# Nanobody variants against a surfactin synthase thioesterase subunit

The target is the surfactin synthase thioesterase subunit from Pseudomonadaceae.

Target sequence: MAPNEAGLVQWLADPAAPLSLVCFHCAGGSAQSFFPWKKAAAGVCELYAVEMPGRARRLREPFAASVAALAEGFARQCRELPDKPLLLFGHSLGALLAYETARRLLAEGTRRPLALLVSSRQSPDWLPVCAGLPELNDQALRDYLADLAGTPREVLENKAMMDLAVPVLQADLQLILGYRHEHARPLEIPVWVFGAVDDRQVSYESLLAWQRVGGAGFGLRMIEGGHFAVMERVEGVFGVVRGYGLV

Starting nanobody (VHH), numbered sequentially along the chain: EVQLVESGGGVVQPGGSLRLSCAASGFTVSKALLYWYRQAAGIERELIASIFSSGRTMYADSVKGRFTISRDNSENTMYLQMNSLRAEDTGLYYCVKNADPLFIFPDGGNVWGQGTLVTVSS

Structure prediction before any mutation:
């Protein structure tokens, strides 16, 4: 693999921790989104975050062609992690990537995640696939970045940084637009869904719809706040993660 | 024993209003996650409104703006105010108590009422 095939950034190495948690960032985001999670992960899990091509440590790589290609690549890297029980977490676009990565790990059977945790994203089989997303023109994408609570202030206040952020966001949203859900059978591990009551991008019904793909168990928790509330208030997620470590 | 008894169903013309009631016993409505489901003939049950222990409410898109879920702690009763009713709102309406206070587990041993019939017809 080229130097950038290692698309997992390890934010916390903890040999005594009972689990590994691999986190998938939103459209326009990066592995940096999960750096603040180190404190909550201490003593609970080793913490990894994906880095998609075309940003941060992978800036010089071309943008990914499809969700399927990304999921295959991340599944390969998950298989090479230390032999600990594995959980996947994804937020927004990252929920879709975590789902497709879990599908590939389960299909191969060599490294099975214990559960899939997802946040603030409609079920993979929910239509239209673009519900809640901006148009892909420059002004709509800039407005979208400015209205997102998760966009770093440094980026919002710097025109040159915004000019760099827009192509990344556009490429990531195009992955969503090209996505087709092509799985006939429900997922064989539990799915834990998190949503926020004031999230204007994701409907309550579309979060509940994850139960159609979660054949081995489904739960939904709604918390106060907007699209990034789950990322900022991690207690619900780590409550579930910690529960898997008590085995 | 936890029990839920729906009432207030009936026949109403399109554009009309109804208020459904769900009398609860065996638990405190203000500390529960409660919802209304409906089921039209030949269709799977549809979750249409939820009220969380915090008092926040969530709605299916099909009823948003027309239906209001609420509760009265002194009467230990949950309500569904249904306005601007349409023919497609016809069905059997159930109140449901979620088994867990934090997570919705659809197959997790929830308690259902018997249902009350709403018919919207001219």
């Amino acid at each position: 693999m080229a130097p950038n095939e290692a698309g997992l950034v390890q934010w916390l190495a903890d040999p005594a921790a009972p689990l590994s948690l691999v986190c998938f960032h939103c459209a326009g985001g990066s592995a940096q989104s999960f750096f603040p999670w180190k404190k909550a992960a201490a003593g609970v899990c080793e913490l990894y975050a994906v880095e998609m091509p075309g940003r941060a440590r992978r800036l010089r790589e071309p943008f990914a062609a499809s969700v399927a290609a990304l999921a295959e690549g991340f599944a390969r890297q998950c298989r090479e992690l230390p032999d600990k029980p594995l959980l996947l977490f994804g937020h927004s676009l990252g929920a879709l990537l975590a789902y497709e990565t879990a599908r590939r790990l389960l299909a191969e059977g060599t490294r099975r995640p214990l559960a899939l945790l997802v946040s603030s994203r409609q079920s993979p089989d929910w239509l239209p696939v673009c519900a809640g997303l901006p148009e892909l023109n420059d002004q709509a994408l800039r407005d979208y970045l400015a209205d997102l609570a998760g966009t770093p202030r440094e980026v919002l206040e710097n025109k040159a940084m915004m000019d760099l952020a827009v192509p990344v966001l556009q490429a990531d949203l195009q992955l969503i637009l090209g996505y087709r859900h092509e799985h006939a059978r429900p997922l064989e591990i539990p799915v834990w869904v998190f949503g926020a009551v004031d999230d204007r991008q994701v409907s309550y019904e579309s979060l509940l719809a994850w139960q159609r793909v979660g054949g081995a168990g489904f739960g939904l928790r709604m918390i106060e706040g907007g699209h990034f509330a789950v990322m900022e208030r991690v207690e619900g997620v780590f409550g579930v993660v910690r529960g898997y470590g008590l085995v | 024993e936890v029990q839920l008894v729906e009432s207030g169903g009936g026949v109403v013309q399109p554009g009309g209003s109804l208020r459904l009631s769900c009398a609860a016993s065996g638990f405190t409505v203000s500390k529960a996650l409660l919802y209304w489901y409906r089921q039209a003939a030949g269709i799977e049950r549809e979750l249409i409104a939820s009220i969380f222990s915090s008092g926040r409410t969530m709605y299916a898109d099909s009823v948003k703006g027309r239906f209001t879920i609420s509760r009265d702690n002194s009467e230990n009763t949950m309500y569904l105010q249904m306005n601007s009713l349409r023919a497609e709102d016809t069905g059997l309406y159930y109140c449901v108590k979620n088994a867990d206070p934090l997570f919705i587990f659809p197959d997790g041993g929830n308690v259902w009422g018997q249902g009350t019939l709403v018919t919207v017809s001219s």

All structures and changes in binding described here are computed predictions, not measurements.

## Ser54Arg and Phe103Gln

With Ser54Arg in CDR2 and Phe103Gln in CDR3, predicted binding is much weaker than for the starting design, which remains the template. Ser54 only grazes target Glu224, whereas Phe103 lies against target Trp192, Phe194, Gly219, Leu220, Arg221 and Val240. The variant has no reliable pose. Polar glutamine probably suits this largely hydrophobic patch poorly, although the arginine may contribute.

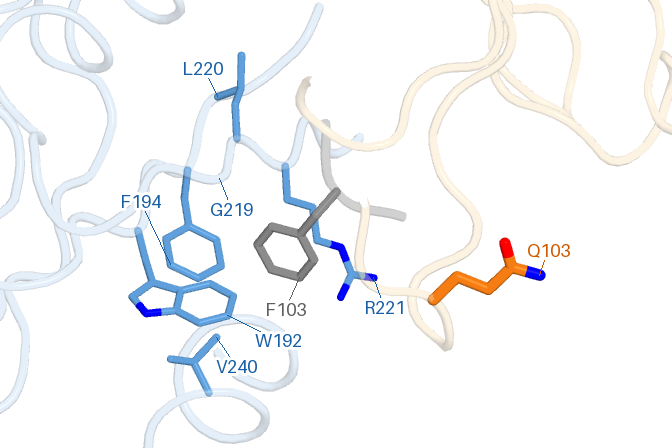
Phe103Gln laid onto the template's pose, with the old side chain gray, the new one orange and target residues, including Trp192, Phe194 and Val240, blue. Only one of the repeated predictions is pictured each time, with dashes for its possible hydrogen bonds; the description keeps to bonds found in a majority of the models.

## Phe52Pro and Arg56Gln

Phe52Pro and Arg56Gln, both in CDR2, are predicted to weaken binding greatly. In the template, Phe52 touches target Tyr204 and Met222, while Arg56 rests on target Val197 and forms salt bridges with Asp198 and Glu224. The variant cannot be placed with confidence. Losing the ring, losing the charge or distorting the backbone with proline could each be responsible.

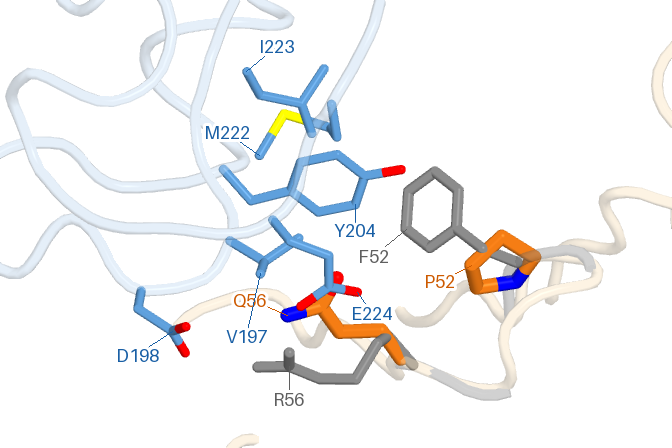
Phe52Pro and Arg56Gln on the template's pose, near target Asp198, Tyr204, Met222 and Glu224.

## Leu102Glu and Phe103Trp

The CDR3 mutations Leu102Glu and Phe103Trp increase predicted affinity sharply, and this variant becomes the template. Leu102 simply lies against target Arg221, whereas Glu102 forms a salt bridge with it. Trp103 meets the same target residues as phenylalanine, and its larger ring may cover them more fully. Either mutation could supply the gain, which comes despite binder Glu46 now sitting near the like-charged target Glu205.

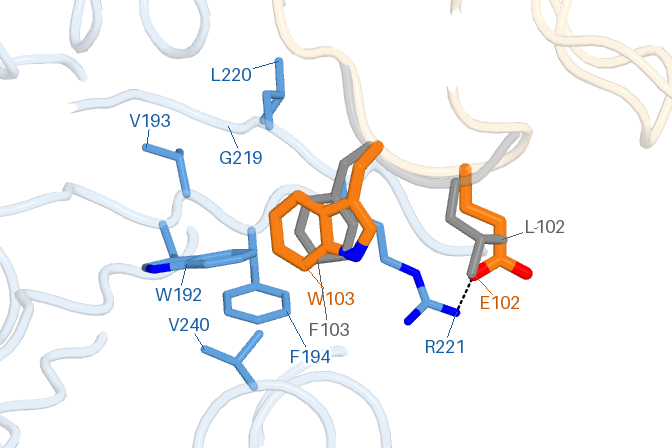
Leu102Glu and Phe103Trp with target residues including Trp192, Phe194 and Arg221.

## Arg56Lys and Glu102Lys

When Arg56Lys is combined with Glu102Lys, the modelled interaction gets weaker. Lys56 still touches target Val197 and Glu224 and pairs with Asp198, but loses the salt bridge to Glu224. Arginine's broad charged group seems better able to span both acids. Lys102, meanwhile, trades a salt bridge for a like charge beside target Arg221.

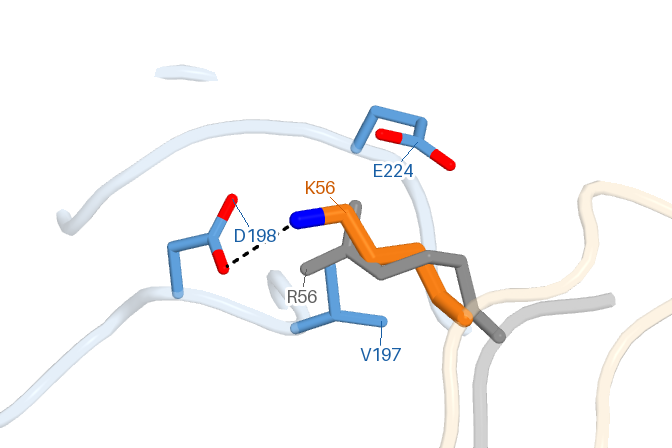
Arg56Lys beside target Val197, Asp198 and Glu224.

## Tyr59Arg and Glu102Phe

Tyr59Arg in CDR2 and Glu102Phe together make predicted binding much weaker. Binder position 59 hardly reaches target Tyr204 with either side chain. Phe102 lies against target Arg221 but cannot form a salt bridge, so the lost charge pair is the likelier cause, though it is not tested separately.

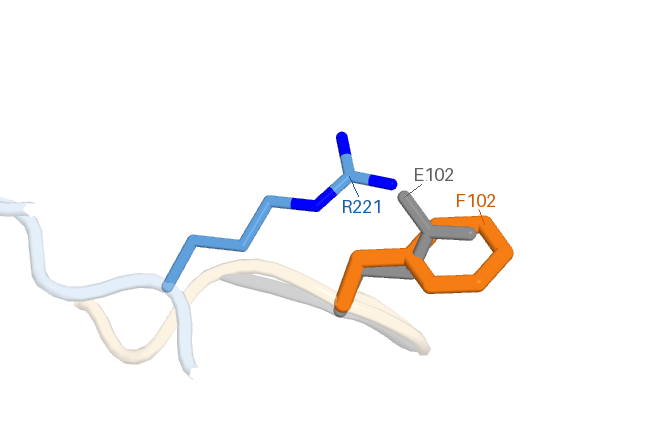
Glu102Phe next to target Arg221.

## Phe52Met and Phe105Ile

Phe52Met and Phe105Ile leave predicted affinity about the same, and the template is kept. Met52 preserves the contact with target Met222. In CDR3, Phe105 rests on target Trp192 and Gly219, while Ile105 only brushes these and Phe218. Both binder positions appear to tolerate another hydrophobic residue, unless opposing effects cancel.

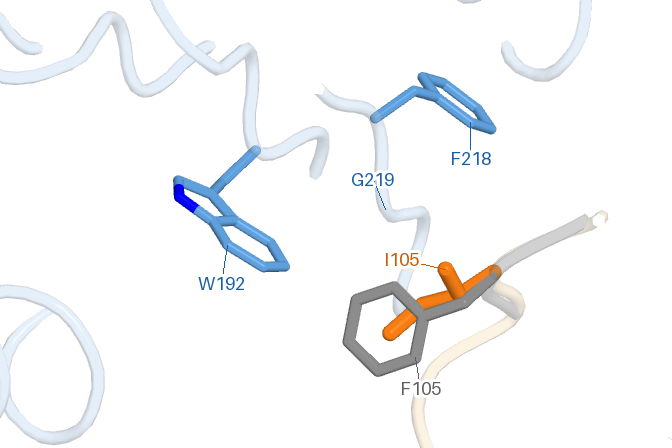
Phe105Ile with target Trp192, Phe218 and Gly219.

## Trp103Leu and Ile104Trp

For Trp103Leu with Ile104Trp, predicted affinity decreases steeply. The template's Ile104 touches target Tyr204 and Leu220 and makes a backbone-to-backbone hydrogen bond with Leu220. No dependable pose emerges for the variant. Leucine may underfill the patch that Trp103 covers, while a bulky neighbour may disturb the backbone pairing.

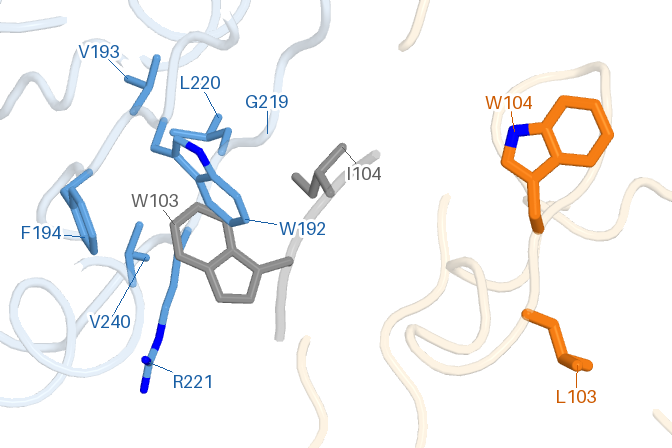
Trp103Leu and Ile104Trp on the template's pose, near target Trp192, Phe194 and Leu220.

## Ser53Val

Ser53Val, alone in CDR2, is predicted to strengthen binding and is carried forward. Neither side chain makes a steady target contact, but the adjacent Phe52 regains the contact with target Tyr204 that it has in the starting design. Branched valine restricts the backbone more than serine does, and may help position that ring.

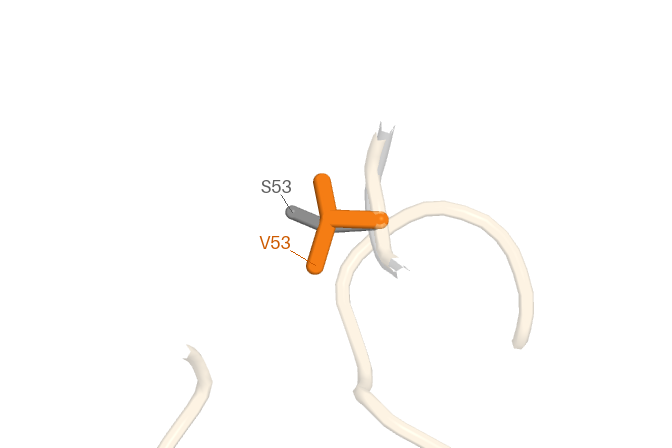
Ser53Val, with no target residue close enough to draw.

## Arg56Tyr

Arg56Tyr makes the modelled interaction much weaker than the new template's. Tyrosine keeps the contacts with target Val197 and Glu224, but the salt bridges to Asp198 and Glu224 disappear. Elsewhere, binder Leu47 leaves target Leu208, and binder Glu46 moves away from target Glu205. This single mutation suggests that packing cannot substitute for positive charge at position 56.

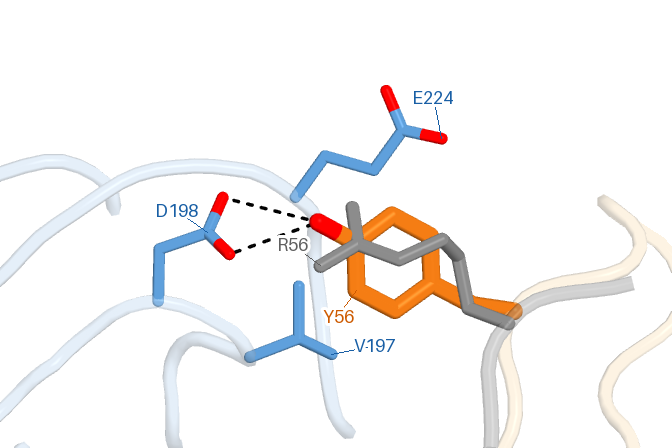
Arg56Tyr beside target Val197, Asp198 and Glu224.

## Trp103Asp and Pro106His

With Trp103Asp and Pro106His in CDR3, predicted binding is far weaker. In the template, Pro106 sits against target Phe218, but the variant's placement is too uncertain to assign contacts. A small, charged aspartate would be costly to bury on the hydrophobic patch, and replacing proline may also loosen the loop.

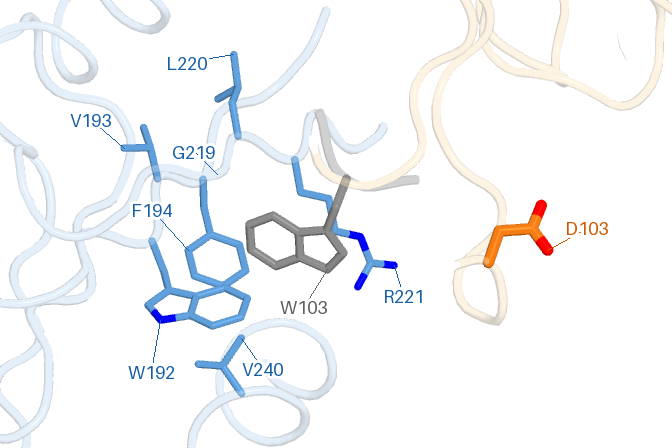
Trp103Asp on the template's pose, near target Trp192, Phe194 and Val240.

## Leu34Met and Asn98Ser

Leu34Met in CDR1 and Asn98Ser in CDR3 increase predicted affinity, and both join the template. Neither position contacts the target steadily, before or after. Binder Ile104 now also reaches target Leu208, which may reflect a shift in CDR3, but the contacts do not reveal which mutation helps or how.

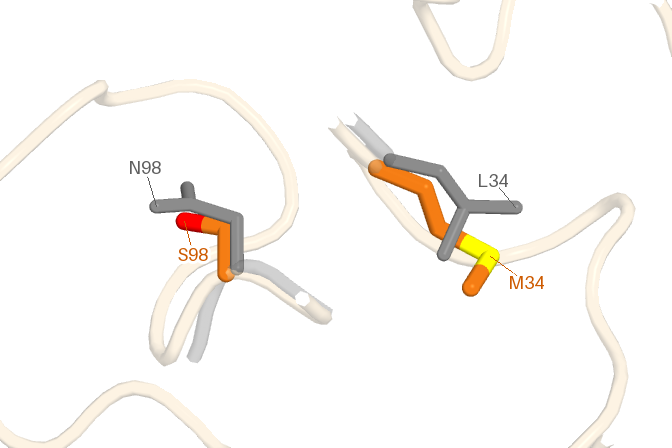
Leu34Met and Asn98Ser, with no target residue near enough to show.

## Ile104Phe

With Ile104Phe alone, the modelled interaction gets weaker. Phe104 retains the backbone hydrogen bond to target Leu220 and the packing against Leu208 and Leu220, but exchanges target Tyr204 for Phe218. Both side chains are hydrophobic, so the preference for isoleucine is probably a matter of shape.

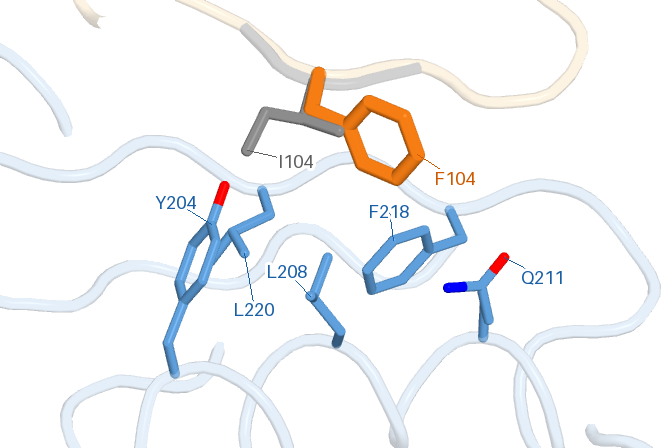
Ile104Phe among target Tyr204, Leu208, Phe218 and Leu220.

## Tyr59Trp and Trp103Asp

Pairing Tyr59Trp with Trp103Asp is predicted to weaken binding severely. Tyr59 only skims target Tyr204, whereas Trp103 covers the patch around target Trp192 and Phe194. As with every variant lacking an aromatic residue at 103, no trustworthy pose results. That pattern implicates the aspartate, although each such variant carries a second mutation.

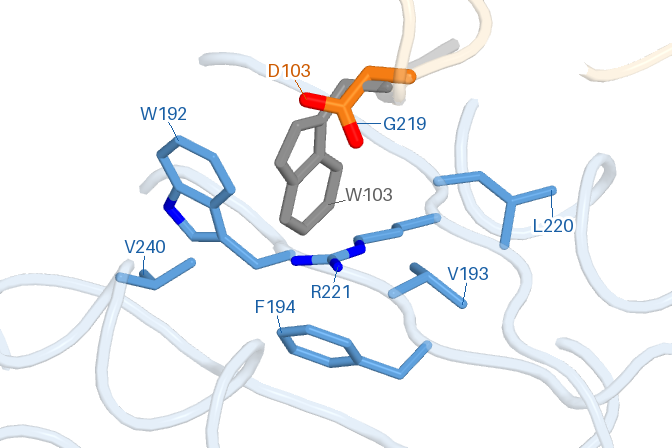
Trp103Asp overlaid on the template's pose, with target residues including Trp192, Phe194 and Leu220.

## Ser50Phe and Glu102Asn

Ser50Phe in CDR2 and Glu102Asn bring a large decrease in predicted affinity. Phe50 touches target Tyr204 without serine's hydrogen bond, and Asn102 touches target Arg221 without a salt bridge.

The surroundings also rearrange. Binder Phe52 and Ile104 lose target Tyr204, and Ile104 loses Leu208 as well. Binder Leu47 gains a backbone hydrogen bond to target Tyr204, while binder Phe52 and Met58 reach target Val197 and Met222, respectively. Crowding by the new ring may compound the loss of polar contacts.

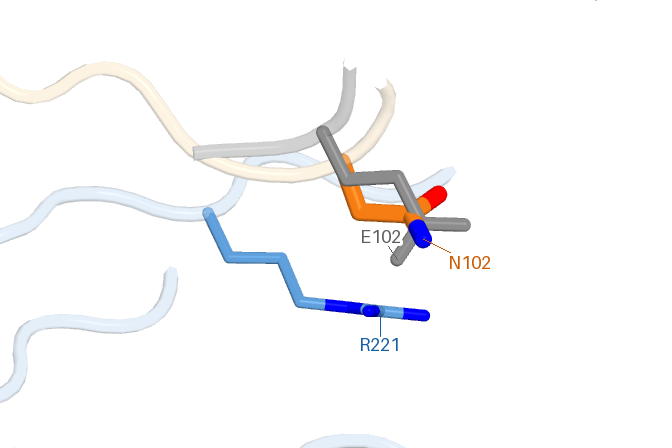
Glu102Asn next to target Arg221.

## Met58Tyr and Phe105Asn

After Met58Tyr in CDR2 and Phe105Asn, predicted binding is much weaker. Tyr58 keeps methionine's contact with target Tyr204 but swaps Val197 for Met222, and binder Ser50 stops packing against Tyr204. Asn105 gives up target Trp192 and Gly219 and scarcely reaches Phe218. Since the Ile105 variant also loosens those contacts without an evident penalty, asparagine's polarity or the change at 58 may matter more.

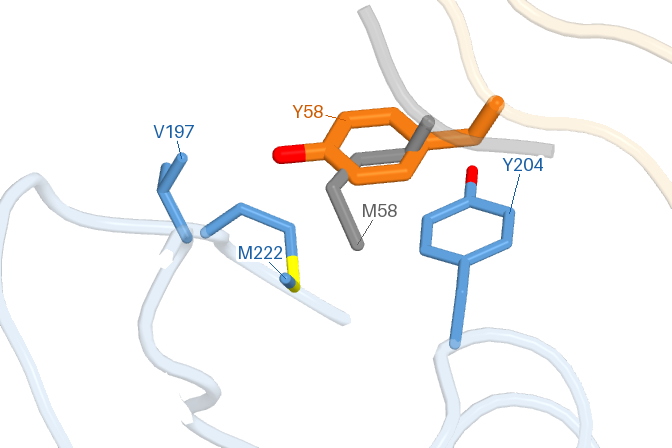
Met58Tyr with target Val197, Tyr204 and Met222.

## The final design

The best design carries Leu34Met, Ser53Val, Asn98Ser, Leu102Glu and Phe103Trp. Its predicted binding is much stronger than the starting nanobody's, and its interface is modelled with confidence.

Final sequence: EVQLVESGGGVVQPGGSLRLSCAASGFTVSKALMYWYRQAAGIERELIASIFVSGRTMYADSVKGRFTISRDNSENTMYLQMNSLRAEDTGLYYCVKSADPEWIFPDGGNVWGQGTLVTVSS

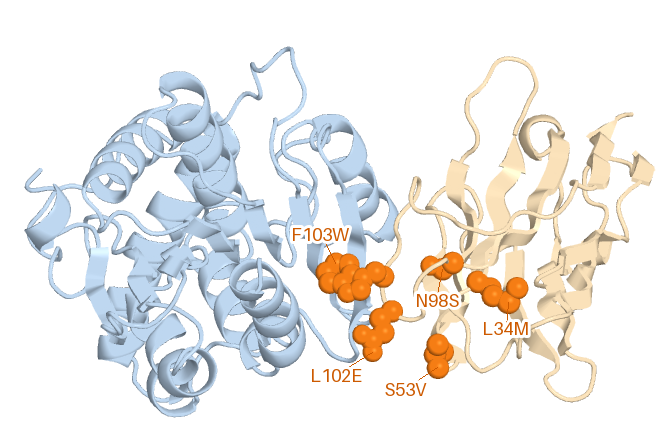
The final complex, with the target pale blue, the binder pale orange and side chains that differ from the start as orange spheres.

## What the predictions favor

In CDR3, the predictions favor a large aromatic residue at 103 over target Trp192, Phe194 and Val240, with an acid at 102 facing target Arg221. Tryptophan with glutamate is the best combination tried. Isoleucine suits 104, where the backbone pairs with target Leu220, and a hydrophobic residue at 105 and Pro106 extend the contact.

In CDR2, they favor arginine at 56, bridging target Asp198 and Glu224. Around target Tyr204, the best design keeps a small hydrogen-bonding serine at 50 and hydrophobic residues at 52 and 58. Binder Val53 and the Met34 and Ser98 pair appear to help indirectly.

The clearest changes to avoid are tyrosine at 56 and phenylalanine at 104, each tested alone. Paired mutations also argue against a nonaromatic residue at 103, a neutral or positive one at 102, bulk at 50 and proline at 52.